# Side-chain edits at the interface between a nanobody and a Streptomyces recombinase domain

The target was a protein from an unclassified Streptomyces, annotated as containing a resolvase/invertase-type recombinase catalytic domain.

Target sequence: MKPIYGYLRLLPGLDATTERRLIHQLADFAGAEGFTLTEVFVEQRWQHLTALTALTQRCQADGVNNIVVPSPEHLSTMPELCTLAQQDLQGAIGGVVWIAGNTTTQESPCSLTIPQDGGHP

The binder was a 119-residue nanobody, numbered here sequentially along its chain.

Starting design: EVQLQESGGGLVQAGGSLRLSCAASGRIPDDYFIGWFRQAPGKEREFVAEILRGGGLTYYADSVKGRFTISRDNAKNTVYLQMNSLKPEDTAVYYCAAYNREDDSYDYWGQGTQVTVSS

Predicted structure:
Amino acid sequence: MKPIYGYLRLLPGLDATTERRLIHQLADFAGAEGFTLTEVFVEQRWQHLTALTALTQRCQADGVNNIVVPSPEHLSTMPELCTLAQQDLQGAIGGVVWIAGNTTTQESPCSLTIPQDGGHP
Amino acid sequence: EVQLQESGGGLVQAGGSLRLSCAASGRIPDDYFIGWFRQAPGKEREFVAEILRGGGLTYYADSVKGRFTISRDNAKNTVYLQMNSLKPEDTAVYYCAAYNREDDSYDYWGQGTQVTVSS
Repeated sequence: MKPIYGYLRLLPGLDATTERRLIHQLADFAGAEGFTLTEVFVEQRWQHLTALTALTQRCQADGVNNIVVPSPEHLSTMPELCTLAQQDLQGAIGGVVWIAGNTTTQESPCSLTIPQDGGHP
Repeated sequence: EVQLQESGGGLVQAGGSLRLSCAASGRIPDDYFIGWFRQAPGKEREFVAEILRGGGLTYYADSVKGRFTISRDNAKNTVYLQMNSLKPEDTAVYYCAAYNREDDSYDYWGQGTQVTVSS
């Protein structure tokens, strides 16, 4: 099975029960998709990128090309930047960033606000 | 049909160490967590630690972080809990349990082993 690392932020309002539930969600995703989940990096201060940076470096060092997050807000707390954050991380690890709460990787898990040239007055 | 048997409990002085073992009969899928819970007299059973069988991902209760280490030996179908720096508050019956992903719950339980930490 291919290796995968998990990433999550302790967003405002999360407690220990919620953190373990999110970790179980990541493990369920890994099992269903045929990945081996060995580590989950947790951003203790949700506004920071310390754990994400460590995760990226670990992926590069270990040759791990897959990351999973519970839902898009763990990639960016600004929804309009979520797809960019996902693309940047994918480029950094040379692989795929998965969203466990969205059961398919063929759909964009981060909503992209597409500029509309002709639709706005 | 997983059966779990704990061993390694006993009496130990505060500051001491014990190593608990959980031997499993039957096959445990790689996507199951194996965990330790404990129950002191008159209290509800509480989570201690868990390990993912396939990948070895671990998670600990805050009360035991830095003192307890969970590990596994898949070839022996066994999970271990190394308990260091034991405190009287750690006194409890310790249970091994297996999380069933399909039911999203800990469905399989051992009979427990007593750990007593004297001051």

The site on the target comprised a helical face running from Glu19 to Asp28 and a neighboring stretch of strand and loop from Thr36 to Val40. All structures and changes in binding reported here were computed, not measured. Each mutant was compared with the parent, the best design up to that point, which initially was the starting design.

## CDR1 and CDR2 against the helix

According to the prediction, the F33G mutant bound far worse than the parent. Phe33 in CDR1 had packed against His24 and Ala27 of the target helix, and the mutant could not be placed with confidence. Removing the side chain probably left that surface uncovered.

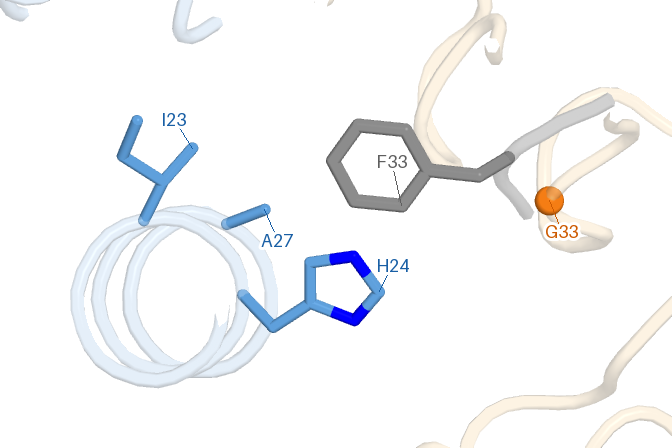
F33G near target Ile23, His24 and Ala27, with the old side chain in gray, the new in orange and target residues in blue. Throughout, dashed lines are the polar contacts of just the one model drawn; a bond that most other predictions lack is treated as absent in the text.

With Y59R in the binder, predicted affinity fell sharply. Tyr59 in CDR2 had rested on target Glu19, Arg20 and Ile23, whereas the mutant had no reliable pose. Arginine may have suffered from lacking a ring and from bringing positive charge close to Arg20.

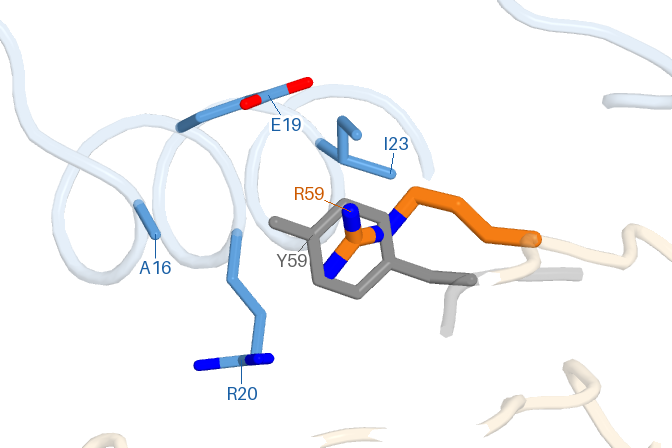
Y59R with target Ala16, Glu19, Arg20 and Ile23.

Taken alone, Y59H was expected to bind about as tightly as the parent, which was retained. Histidine covered the same three target residues, although binder Glu50 lost its salt bridge to target Arg20. A smaller polar ring seemed an adequate substitute for tyrosine.

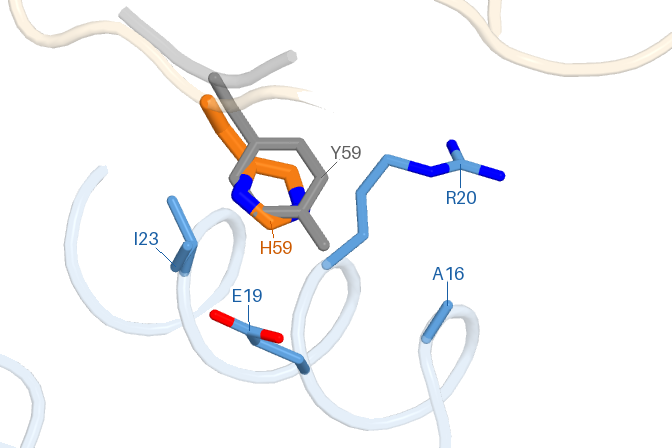
Y59H with target Ala16, Glu19, Arg20 and Ile23.

For L52F/G54S, the computed strength of binding shrank greatly. In the parent's CDR2, Leu52 lay against target Ala27 and Gly54 grazed Thr36. Both edits added bulk and may have crowded the loop, but no dependable complex emerged and their effects could not be separated.

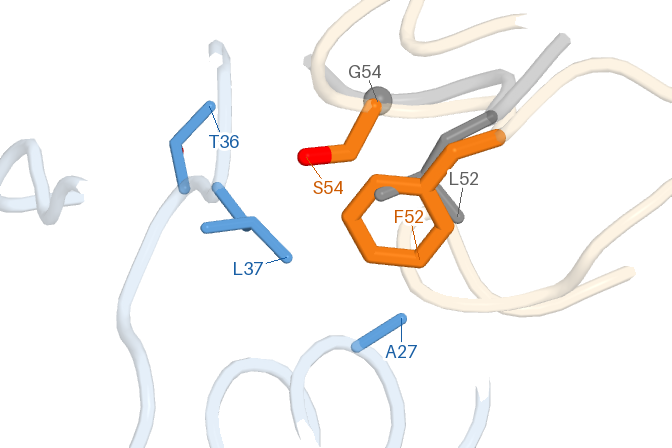
L52F/G54S with target Ala27, Thr36 and Leu37.

Modeling suggested that F33L loosened binding drastically, leaving the binder's position uncertain. Leucine was still hydrophobic, but the result implied that the patch at target His24 and Ala27 needed the broad, flat face of an aromatic ring.

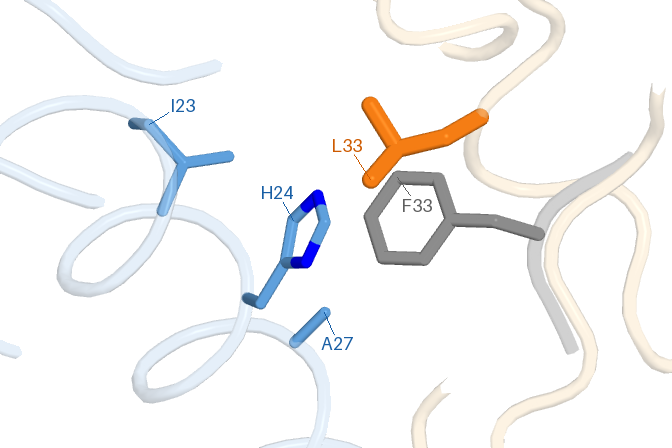
F33L with target Ile23, His24 and Ala27.

## The three loops around the helix and strand

Swapped into the parent, D30W/R101Y severely impaired predicted binding. Binder Asp30 had only brushed target Met1, while Arg101 in CDR3 packed on target Asp28 and hydrogen-bonded to its backbone. The two large aromatics may have fitted poorly, though without a credible pose neither could be singled out.

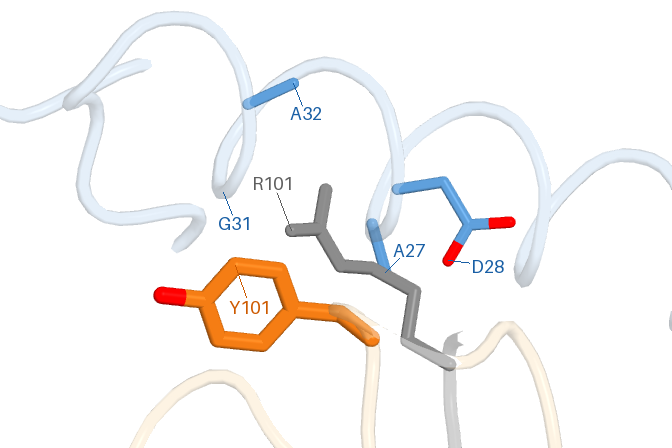
R101Y with target Ala27, Asp28, Gly31 and Ala32.

The G55Q/Y106H mutant was predicted to bind much worse than the parent. Binder Gly55 had skimmed target Thr36, Leu37 and Thr38, and Tyr106 had made only marginal contact with Arg20. The mutant's placement was unresolved, and these light contacts did not explain so large a loss.

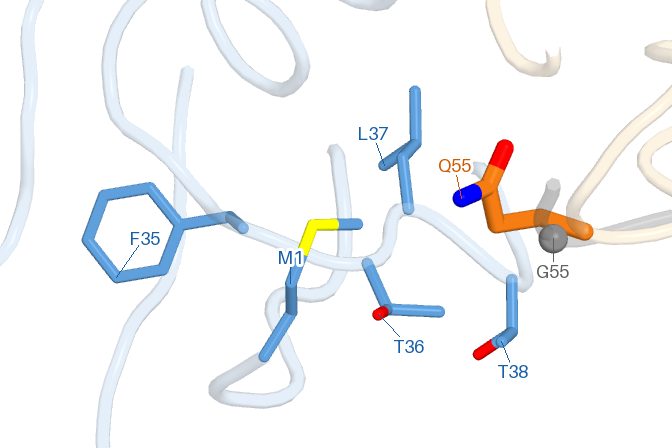
G55Q with target Met1, Phe35, Thr36, Leu37 and Thr38.

When Y59F was introduced, modeled affinity fell, and the pose became uncertain. The edit removed only a hydroxyl from the ring lying on target Glu19, Arg20 and Ile23. Together with the histidine and arginine results, this suggested that the partly charged patch preferred a ring bearing a polar group.

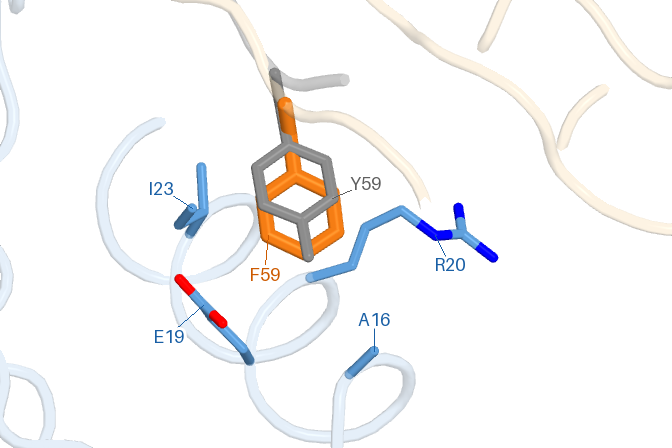
Y59F with target Ala16, Glu19, Arg20 and Ile23.

As a pair, D31P/Y99M was expected to bind far less tightly than the parent. Binder Asp31 had lain at the fringe, by target Gly31, and Tyr99 had packed on His24. No trustworthy pose was obtained. Either the lost ring or a proline constraining CDR1 could have been responsible.

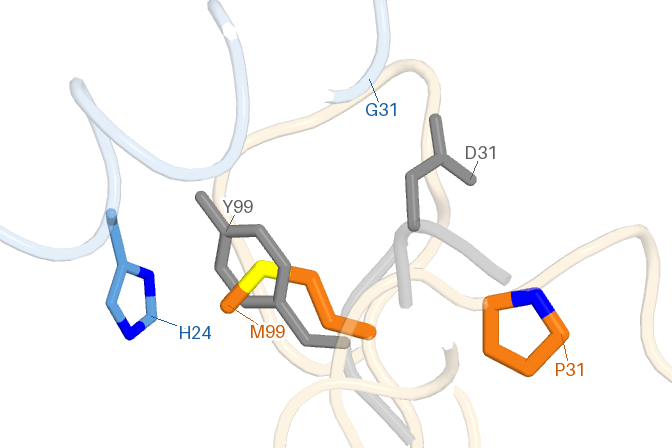
D31P/Y99M laid onto the parent's pose, with target His24 and Gly31.

For D31T/L57F, predicted binding weakened greatly, again without a well-defined complex. Unlike the peripheral Asp31, binder Leu57 had packed along target Leu37, Thr38, Glu39 and Val40. Phenylalanine may have been the wrong shape for that stretch, although its effect was not isolated.

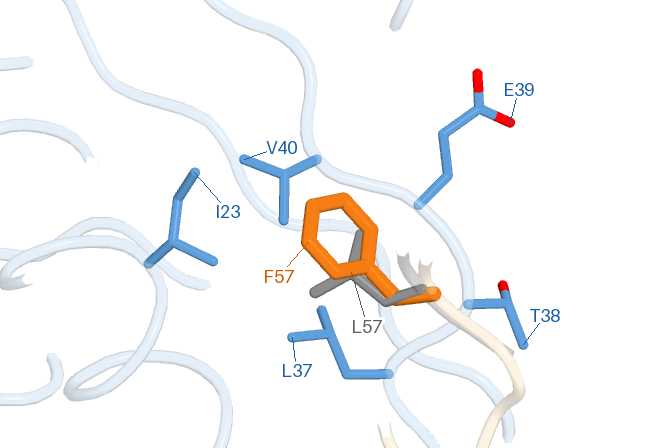
L57F with target Ile23, Leu37, Thr38, Glu39 and Val40.

The calculation suggested that L57Q/Y59F loosened binding severely, and it gave no convincing pose. This loss exceeded that of Y59F alone, pointing to an added cost from glutamine. Its polar amide was probably a poor replacement for leucine against target Leu37 and Val40.

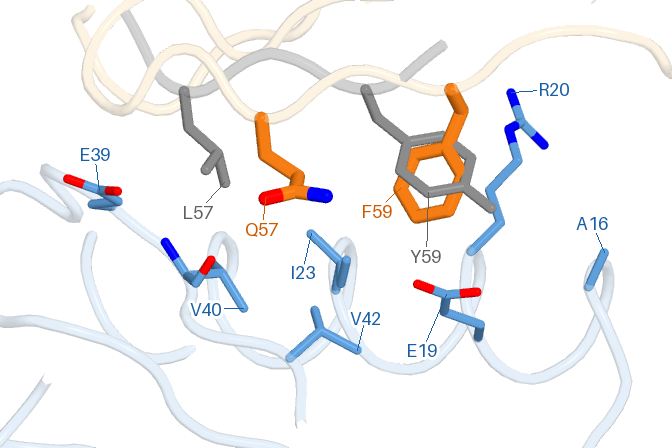
L57Q/Y59F with target Ala16, Glu19, Arg20, Ile23, Glu39, Val40 and Val42.

Placed in the parent, G55S/Y59H boosted predicted binding, and this mutant became the new parent. Where glycine had hardly reached the target, Ser55 hydrogen-bonded to the backbone of Leu37. His59 kept the packing on target Glu19, Arg20 and Ile23. The binder lost both the Glu50 salt bridge to Arg20 and the Leu52 contact with Ala27. Because Y59H alone had been neutral, the gain probably came from serine, a small side chain able to bond to the nearby strand.

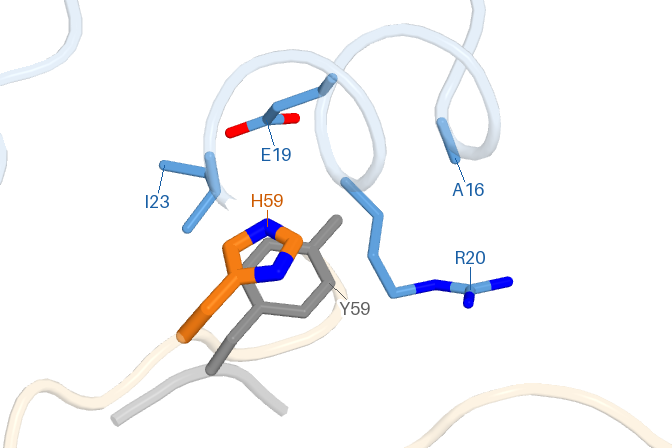
Y59H with target Ala16, Glu19, Arg20 and Ile23.

## CDR3 and the other contacts along the site

According to the prediction, R101T bound better than the parent, and it was carried forward. In that parent, Arg101 formed a salt bridge with target Asp28. Thr101 instead hydrogen-bonded to Asp28 and packed on His24, so a short polar side chain apparently served better than a long charged one. Elsewhere, binder Glu50 regained its salt bridge to target Arg20, and Tyr99 gained a hydrogen bond to the same residue. Binder Glu102, however, now lay near the like-charged Asp28.

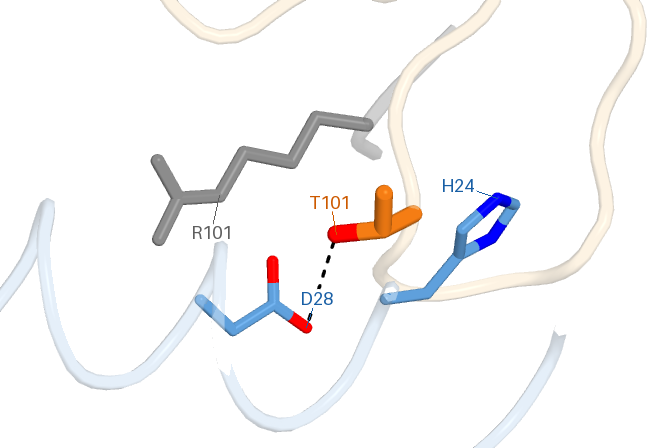
R101T with target His24 and Asp28, the old binder laid onto the new pose.

With F33W/E102S added, predicted affinity rose sharply, and the mutant replaced the parent. Trp33 covered target His24 and Ala27 as phenylalanine had, but with a larger ring system. Ser102 packed on target Asp28, removing the close approach of two negative charges. Binder Phe37, Tyr99 and Asp107 also gained contacts with Pro121 at the target's C-terminus. Both edits were chemically plausible contributors, but neither was tested alone.

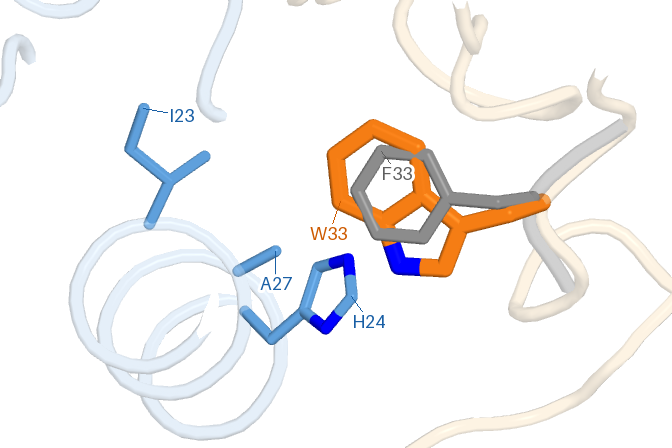
F33W with target Ile23, His24 and Ala27.

Together, the edits N100P/T101P were expected to leave the binder less tightly bound than the parent, which was kept. Asn100 had made a backbone hydrogen bond to target His120, whereas Pro100 had no persistent contact. Pro101 made a backbone hydrogen bond to target His24 and packed on Ala27 and Asp28, but gave up threonine's bond to Asp28.

Binder Phe37 and Tyr99 left target Pro121, and Ser102 left Asp28. New contacts from Trp33 to Ile23, Tyr99 to His24 and Tyr106 to Arg20 evidently did not compensate. Consecutive prolines may have reshaped CDR3 at the expense of its hold on the target's tail.

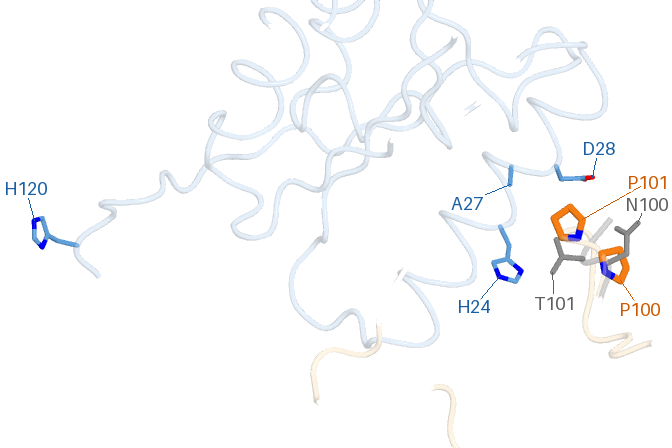
N100P/T101P with target His24, Ala27, Asp28 and His120.

For S55N/L57F, the computed strength of binding dropped steeply, and the parent stood. Asn55 packed on target Thr36 but lost serine's hydrogen bond to the Leu37 backbone. Phe57 retained leucine's contacts from target Leu37 to Val40 and also reached Ile23. The lost bond, the extra bulk or both may have outweighed that added packing.

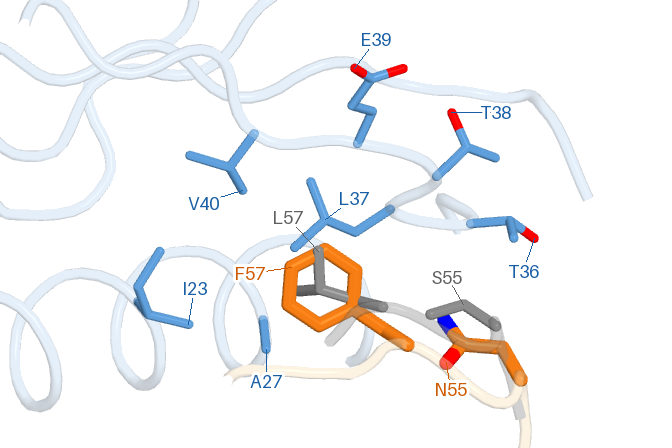
S55N/L57F with target Ile23, Ala27, Thr36, Leu37, Thr38, Glu39 and Val40.

## The assembled interface

The best design overall carried F33W/G55S/Y59H/R101T/E102S. It was predicted to bind far better than the starting design, and its interface was modeled with confidence.

Final design: EVQLQESGGGLVQAGGSLRLSCAASGRIPDDYWIGWFRQAPGKEREFVAEILRGSGLTHYADSVKGRFTISRDNAKNTVYLQMNSLKPEDTAVYYCAAYNTSDDSYDYWGQGTQVTVSS

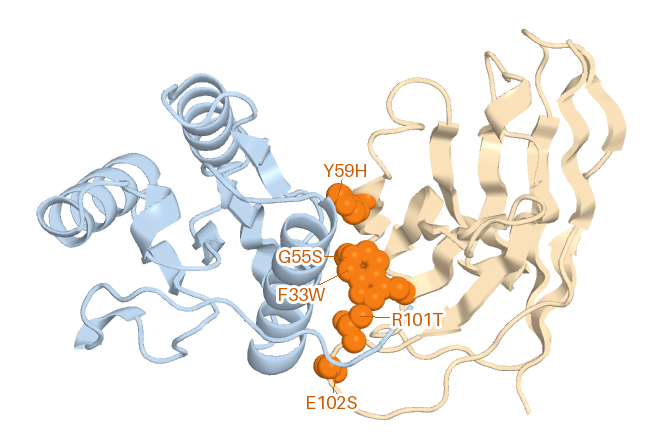
The final complex, with the target in pale blue, the binder in pale orange and side chains that differ from the start as orange spheres.

Along the target helix, the predictions favored a large aromatic at binder position 33 over His24 and Ala27, and a polar ring, histidine or tyrosine, at 59 over Glu19, Arg20 and Ile23. Binder Phe47 and Glu50, never edited, held target Arg20, and Glu50 also hydrogen-bonded to His24. Along the strand, the preferred pair was serine at 55, bonded to the Leu37 backbone, and leucine at 57.

Near target Asp28, the predictions favored short, neutral, polar side chains, with threonine at 101 and serine at 102, the latter tested only alongside Trp33. Binder Tyr99 linked target Arg20 to the tail, where the backbones of Asn100 and Asp103 bonded to His120, and Phe37, Asp107 and Trp109 joined it in packing on Pro121.

The predictions argued against glycine or leucine at 33 and against arginine or phenylalanine at 59. On the less direct evidence of paired edits, they also disfavored side chains larger than serine at 55, phenylalanine or glutamine at 57, an acid beside target Asp28, and consecutive prolines at 100 and 101.